# Tuning a minibinder against primosomal replication protein N

The target is bacterial primosomal replication protein N: MNRLQLTASVVERAAVRYTPAGVPIASATLQHRTEVVEAGIPRQVEMTIEAVAAGDASGRLEQCELGVETLFTGFLAKKSRNARTLVFHITALQDIGKD

The starting design is an 82-residue minibinder: GVRITVRDPEAVALARRLWKERGKVRLIFRFIARRVGAEDEDAEDLTVAEEGDALVFEFDYEGEEEEEIDEEEFRAFIRRIA

Folding the sequences together gives this model.
Amino acid sequence: MNRLQLTASVVERAAVRYTPAGVPIASATLQHRTEVVEAGIPRQVEMTIEAVAAGDASGRLEQCELGVETLFTGFLAKKSRNARTLVFHITALQDIGKD
Amino acid sequence: GVRITVRDPEAVALARRLWKERGKVRLIFRFIARRVGAEDEDAEDLTVAEEGDALVFEFDYEGEEEEEIDEEEFRAFIRRIA
């Protein structure tokens, strides 16, 4: 199982890229801030993470309003076969605070 | 990543027209890969974006590198497959 859920906001987008098969790849930087309990201790987590979305998810990521909290679901993978950097591959998005 | 920028106005305009024809798009990607010493299978690791008036092909590798291709040769290739 490789599944990650984050609440985050899009703070930056790059130009949409296309694979040879014509699959659109949207790229964004997500900002995440939360408090978690670790070993019984509250901890603040504040970070940015690079994200991509392919196909149908790319359109949805492109439509996200900057700065609006959104629930992202996807998986983690290396940026490339030899990379140290991870990228969050978004497969689903949900608006938060609508329900 | 390793970036390959194509700026020739005619080549860019023609390539944009071919974007709707998936078979020809793959030929463009293979052309780019070959001109930077990659294999045909490596063309599947390329992506392309429009940046200003240019097309930028990129391998998403660690680091930042620019590679150049002969744009007159690319224009001739694009004309042939258009």

The site has two parts. Along the target stretch from V16 to P20, the binder's strand 2 pairs with Y18, helices 2 and 3 touch P20, and binder E58 forms a salt bridge with R17. The other part is the positively charged target loop from K79 to T85, met by binder D45, D60 and E62.

All structures and outcomes here come from computational prediction, and none has been measured in an assay. Each step is compared with the reference, meaning the best design so far.

## Step 1: E62→D

Binder E62, in a loop, rests on target A83 and hydrogen-bonds to the backbone of R84. Grafting E62→D onto the starting design improves its predicted grip.

D62 keeps those contacts and adds a salt bridge with target R84 and a hydrogen bond to T85. The charge is unchanged, so the shorter side chain probably places it better. This becomes the reference.

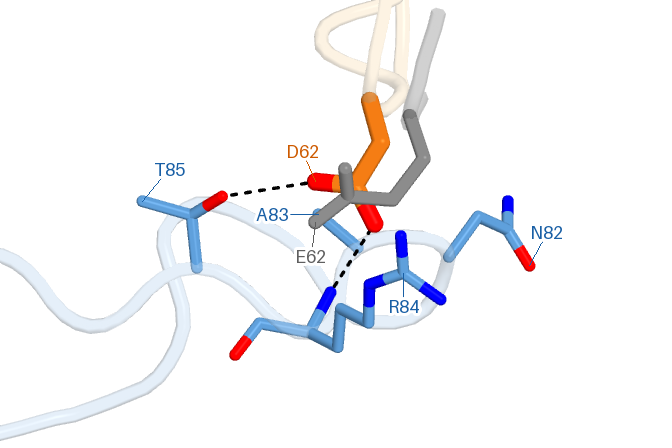
E62→D beside target N82, A83, R84 and T85, with the old side chain gray, the new one orange and target residues blue. Each close-up shows one of several predicted models, with close polar atoms joined by dashes; the discussion ignores those that don't recur across predictions.

## Step 2: D60→P and Y61→T

In the same binder loop, D60 makes a salt bridge with target K79 and a backbone hydrogen bond to S80, while Y61 leans on N82. The predicted outcome for the pair is a gain.

P60 gives up the salt bridge but still touches K79 and bonds to S80. T61's backbone now bonds to K79, and D62 reaches the target backbone at T85, although binder D45 loses target R81. Proline may stiffen the loop in a useful shape, but the swaps cannot be credited separately. Both are kept.

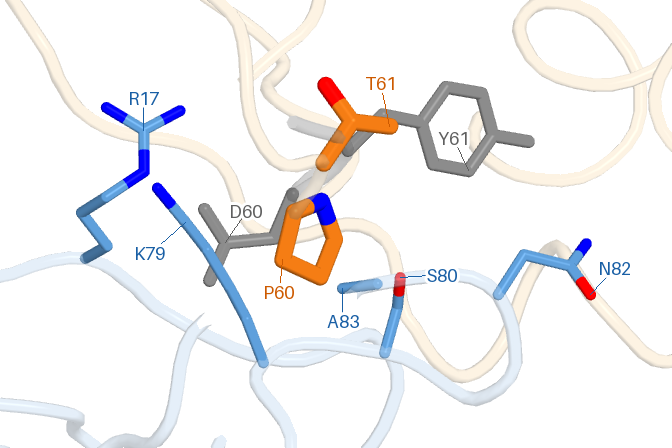
D60→P and Y61→T near target K79, S80, N82 and A83.

## Step 3: A43→N, V56→K and E58→R

Binder A43, in helix 3, grazes target P20. On strand 3, V56's backbone and E58's carboxylate both hold target R17. These swaps make predicted binding much weaker.

The pose shifts, K56 has no lasting contact, and R58 puts a positive charge beside R17. N43 still only grazes P20. Repulsion in place of a salt bridge is the likeliest cause, and the reference stands.

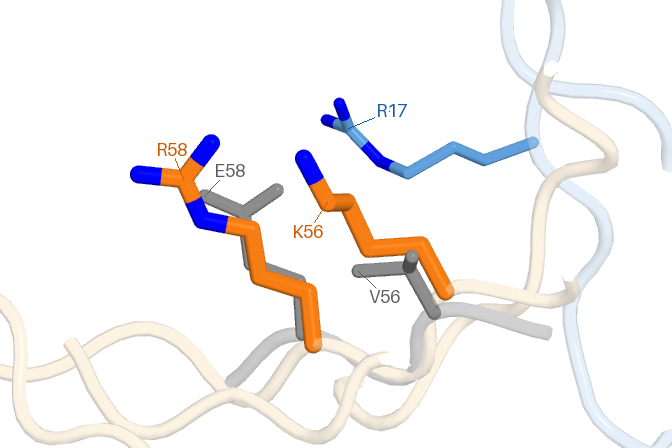
E58→R and V56→K around target R17.

## Step 4: R26→Q, F57→W and D62→M

Binder R26, in helix 2, brushes target P20 and A21, and F57, on strand 3, brushes R17. D62 hydrogen-bonds to target R84 and T85. Introduced together, the swaps severely impair modelled binding.

The model cannot place this variant reliably, so there are no new contacts to read. Methionine cannot reproduce aspartate's polar bonds, which may be part of the trouble. All three are dropped.

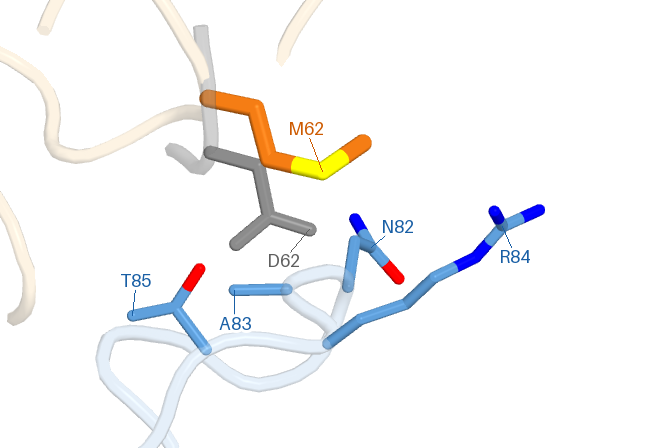
D62→M beside target N82, A83, R84 and T85.

## Step 5: F29→L, A43→R and F57→Y

Binder F29, in helix 2, lies against target T19 and P20, while A43 and F57 only skim P20 and R17, respectively. As a result of these swaps, much predicted affinity is lost.

L29 reaches P20 but not T19, and R43 and Y57 remain marginal. Binder W19 picks up target Y18 and P60 picks up S80, without rescuing the design. Leucine may cover this patch less well than a ring. Nothing is kept.

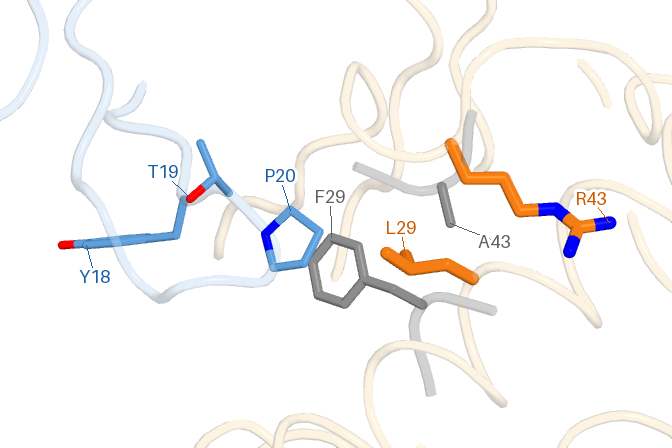
F29→L and A43→R near target Y18, T19 and P20.

## Step 6: F29→L and D62→E

Binder F29 covers target T19 and P20, and D62 holds the A83 to T85 stretch. Grafting this pair onto the reference greatly loosens its modelled grip.

Both new residues keep the old partners. Binder R22 loses its bond to target A21 and W19 gains Y18, which hardly explains so large a drop. Step 1 already favors aspartate at 62, and F29→L has now appeared in two poor variants, so both may contribute. The reference is unchanged.

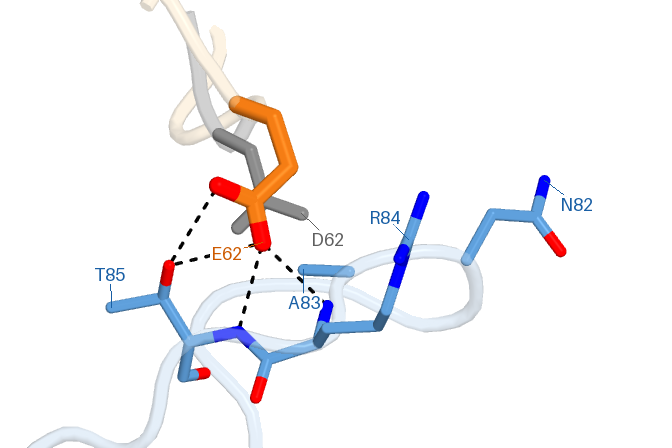
D62→E beside target N82, A83, R84 and T85.

## Step 7: F57→Y, E58→A and D62→H

Binder F57 hardly meets target R17, E58 pairs with its charge, and D62 bonds to R84 and T85. Against the reference, the computed outcome is a heavy loss.

No dependable pose emerges. The variant removes an acid from each part of the site, which plausibly costs it both anchors. It is discarded.

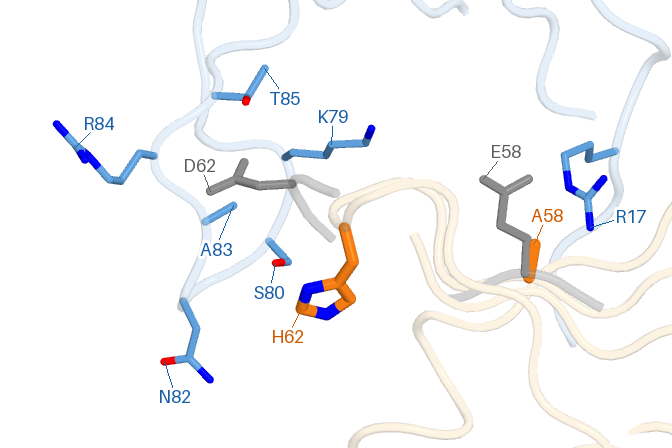
D62→H and E58→A overlaid on the reference pose, with target R17, K79, R84 and T85 among the residues drawn.

## Step 8: V48→F

Binder V48, on strand 2, pairs backbone to backbone with target Y18. V48→F makes predicted binding weaker.

F48 keeps the pairing and adds packing against Y18, while binder R22 loses its bond to target A21. The larger ring may nudge the neighboring structure out of place, so an extra contact need not be an improvement. Valine stays.

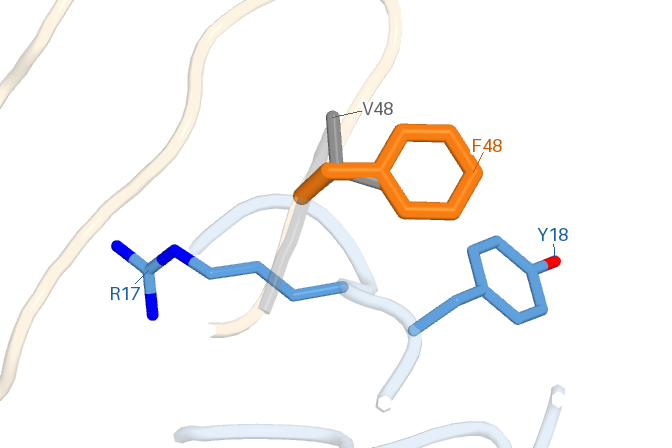
V48→F next to target R17 and Y18.

## Step 9: R22→K, P60→L and D62→S

These are all binder loop positions. R22 bonds to the backbone of target A21, P60 meets K79 and S80, and D62 meets A83 through T85. When introduced into this binder, the swaps badly impair predicted binding.

The docking is too uncertain to interpret. Losing both proline's rigidity and aspartate's charge could unsettle that loop, though R22→K may matter too. None carries forward.

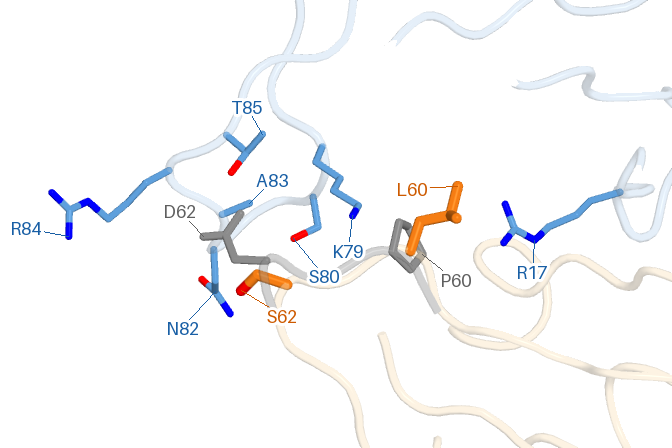
D62→S and P60→L along target K79, S80 and N82 to T85.

## Step 10: A38→I, D45→F and G63→E

Binder A38 is in a loop, D45 in helix 3 and G63 on strand 4, and none has a stable target contact in the reference. As a result of these swaps, predicted affinity is gained.

F45 lies across target K79, S80 and R81, while I38 and E63 stay clear of the target. Binder E39 and E41 now engage R81 and F59 meets S80, though R22 lets go of A21. Lysine and arginine have long hydrocarbon stems that suit an aromatic ring, so F45 is the likely contributor, although it is not tested alone. All three join the reference.

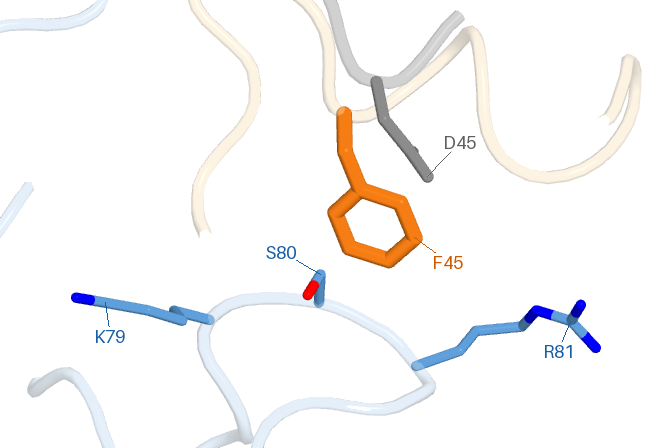
D45→F against target K79, S80 and R81.

## Step 11: V25→Y and P60→Y

Binder V25, in helix 2, sits on target P20, and P60 sits on K79. Grafting in both tyrosines sharply loosens the predicted grip.

Y25 spreads to target A21 and G22, and Y60 to A83 and T85. Meanwhile, binder E39 loses R81, F45 loses K79 and F59 loses S80. The bulky rings seem to buy their contacts at the expense of the existing fit. Neither is kept.

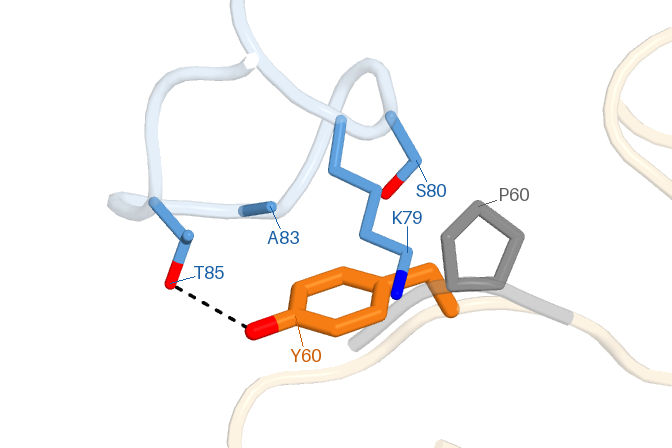
P60→Y near target K79, S80, A83 and T85.

## Step 12: F57→L and F59→I

On binder strand 3, F57 just reaches target R17 and F59 rests against S80. The predicted outcome for this pair is a large loss.

Neither replacement keeps a target contact, and the binder's E39 and F45 lose R81 and K79, respectively. The rings may support the binder's own packing as well as the interface. Both phenylalanines stay.

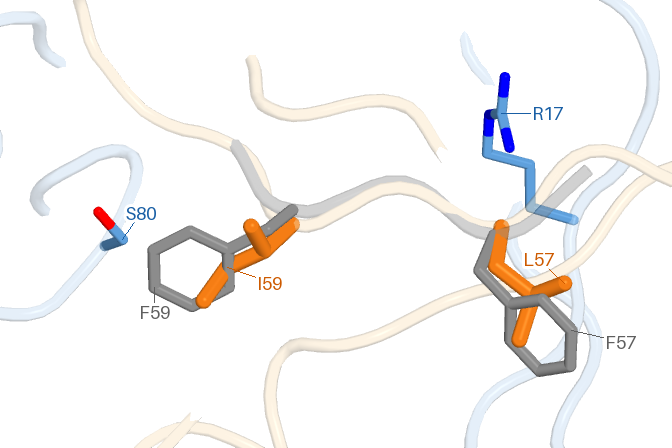
F59→I and F57→L with target R17 and S80.

## Step 13: L46→M, F59→L and D62→E

Binder L46, in a loop, lightly touches target Y18 to P20. F59 contacts S80, and D62 holds A83 to T85. These swaps make modelled binding far weaker.

M46 behaves like leucine, and E62 keeps the hydrogen bonds but stops packing against R84. L59 leaves S80, binder F45 slips off K79 and S80, and E39 loses R81. The echo of step 12 suggests that F59 helps seat this side of the interface. The reference holds.

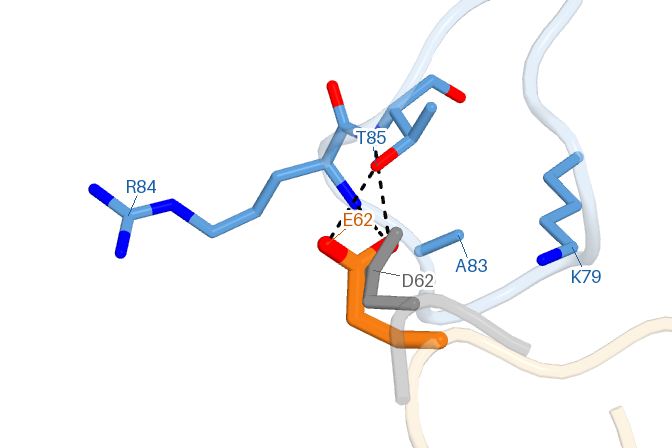
D62→E near target K79, A83, R84 and T85.

## Step 14: E44→M, V48→I and P60→D

Binder E44, in helix 3, skims target P20, V48 pairs with Y18, and P60 meets K79 and S80. Once introduced, the swaps strongly impair predicted binding.

There is no trustworthy pose to inspect. P60→D undoes part of step 2 and V48→I adds bulk where step 8 did, so either could be responsible. All are dropped.

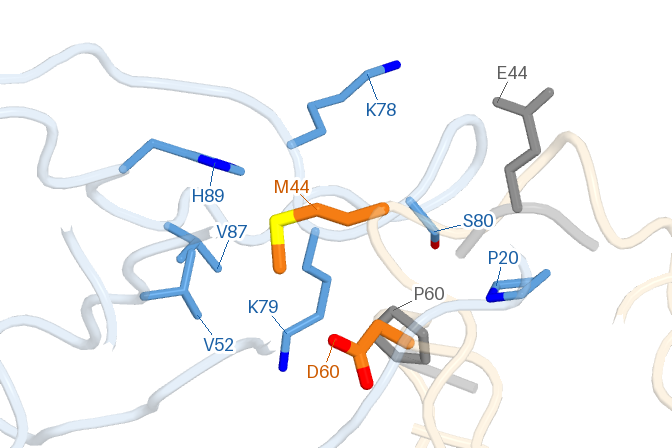
E44→M and P60→D overlaid on the reference pose, with target P20, K78, K79 and S80 among the residues drawn.

## Step 15: E41→A and A49→F

Binder E41, in helix 3, forms a salt bridge with target R81, and A49, on strand 2, tucks against R17. As a result of the pair, predicted affinity is lost.

A41 scarcely reaches R81. F49 adds target A15, but binder T47 and E51 lose their polar bonds to R17. The ring probably crowds that arginine, and the missing acid may add to the cost. Neither swap is kept.

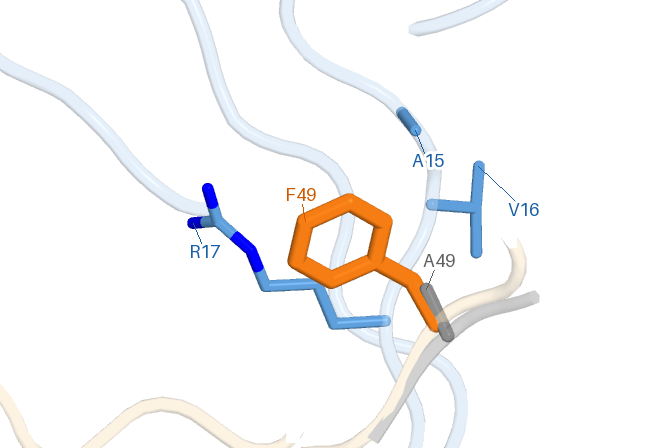
A49→F beside target A15, V16 and R17.

## Step 16: L46→S, E58→Q and P60→Q

Binder L46 brushes target Y18 to P20, E58 pairs with R17, and P60 lies against K79. Grafting these swaps onto the reference greatly loosens its expected grip.

The model finds no convincing placement. Glutamine has glutamate's size without its charge, so the result fits a need for an acid at 58, though the other swaps cloud that reading. The variant is set aside.

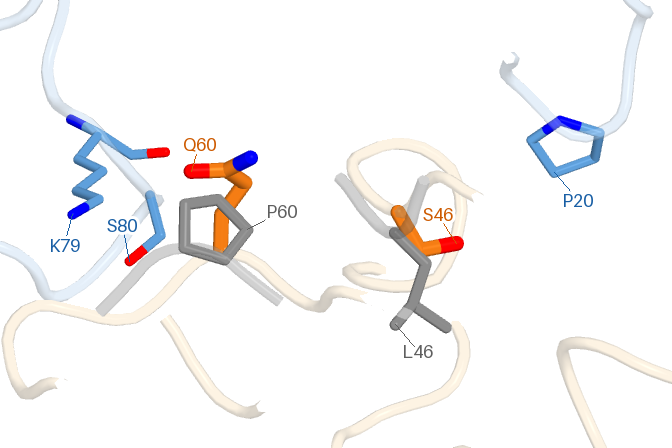
P60→Q and L46→S with target P20, K79 and S80.

## Step 17: V25→L, A43→I and L46→M

Binder V25 contacts target P20, while A43 and L46 only graze it. Compared with the reference, the predicted outcome is a gain.

L25 stays on P20 and I43 now packs against it too. M46 remains peripheral, and binder T47 loses target T19. Modestly larger hydrophobic side chains probably enclose the proline ring better, though no swap is isolated. All three are kept.

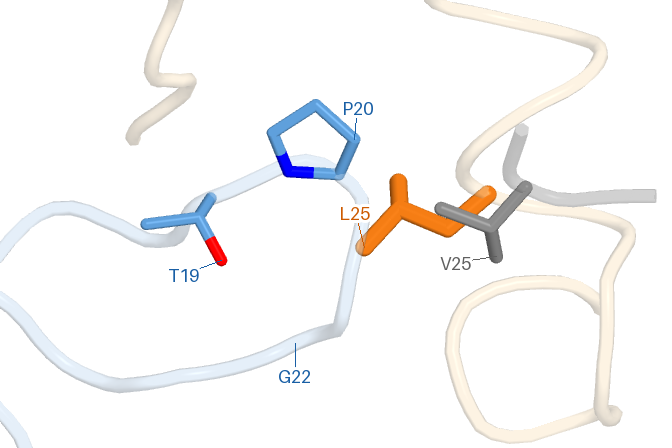
V25→L near target T19, P20 and G22.

## What this target wants

The best design combines steps 1, 2, 10 and 17, and is predicted to bind far better than the start, with a confidently modelled interface: GVRITVRDPEAVALARRLWKERGKLRLIFRFIARRVGIEDEDIEFMTVAEEGDALVFEFPTDEEEEEEIDEEEFRAFIRRIA

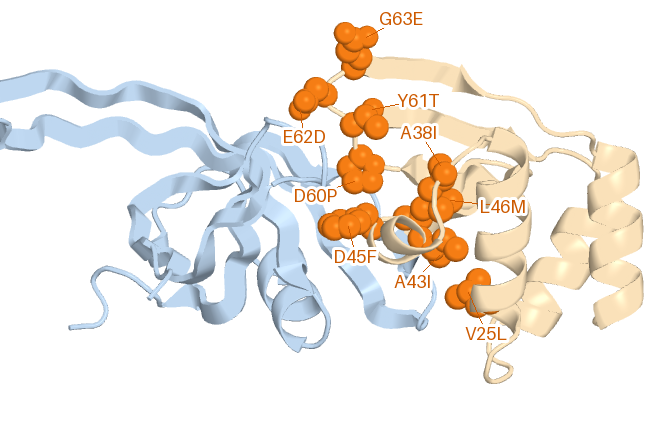
The final complex, with the target pale blue, the binder pale orange and side chains changed from the start as orange spheres.

Around target R17, the predictions favor binder acids E58 and E51, hydrogen bonding from T47 and the V56 backbone, and a small residue at 49. Next door, binder 48 pairs with target Y18 and does best as valine among the residues tried. Target P20 suits a hydrophobic cup of binder L25, F29 and I43.

At the target's K79 to T85 loop, the predictions favor aromatic packing from binder F45 and F59, acids in helix 3 near R81, and the P60, T61, D62 loop. Aspartate over glutamate at 62 is the only improvement shown by a single swap, so most other preferences are inferred from combinations.

The predictions argue against neutralizing or reversing E58, replacing P60 or D62, giving up the phenylalanines at 29, 57 and 59, and forcing large rings into 25, 48 or 49.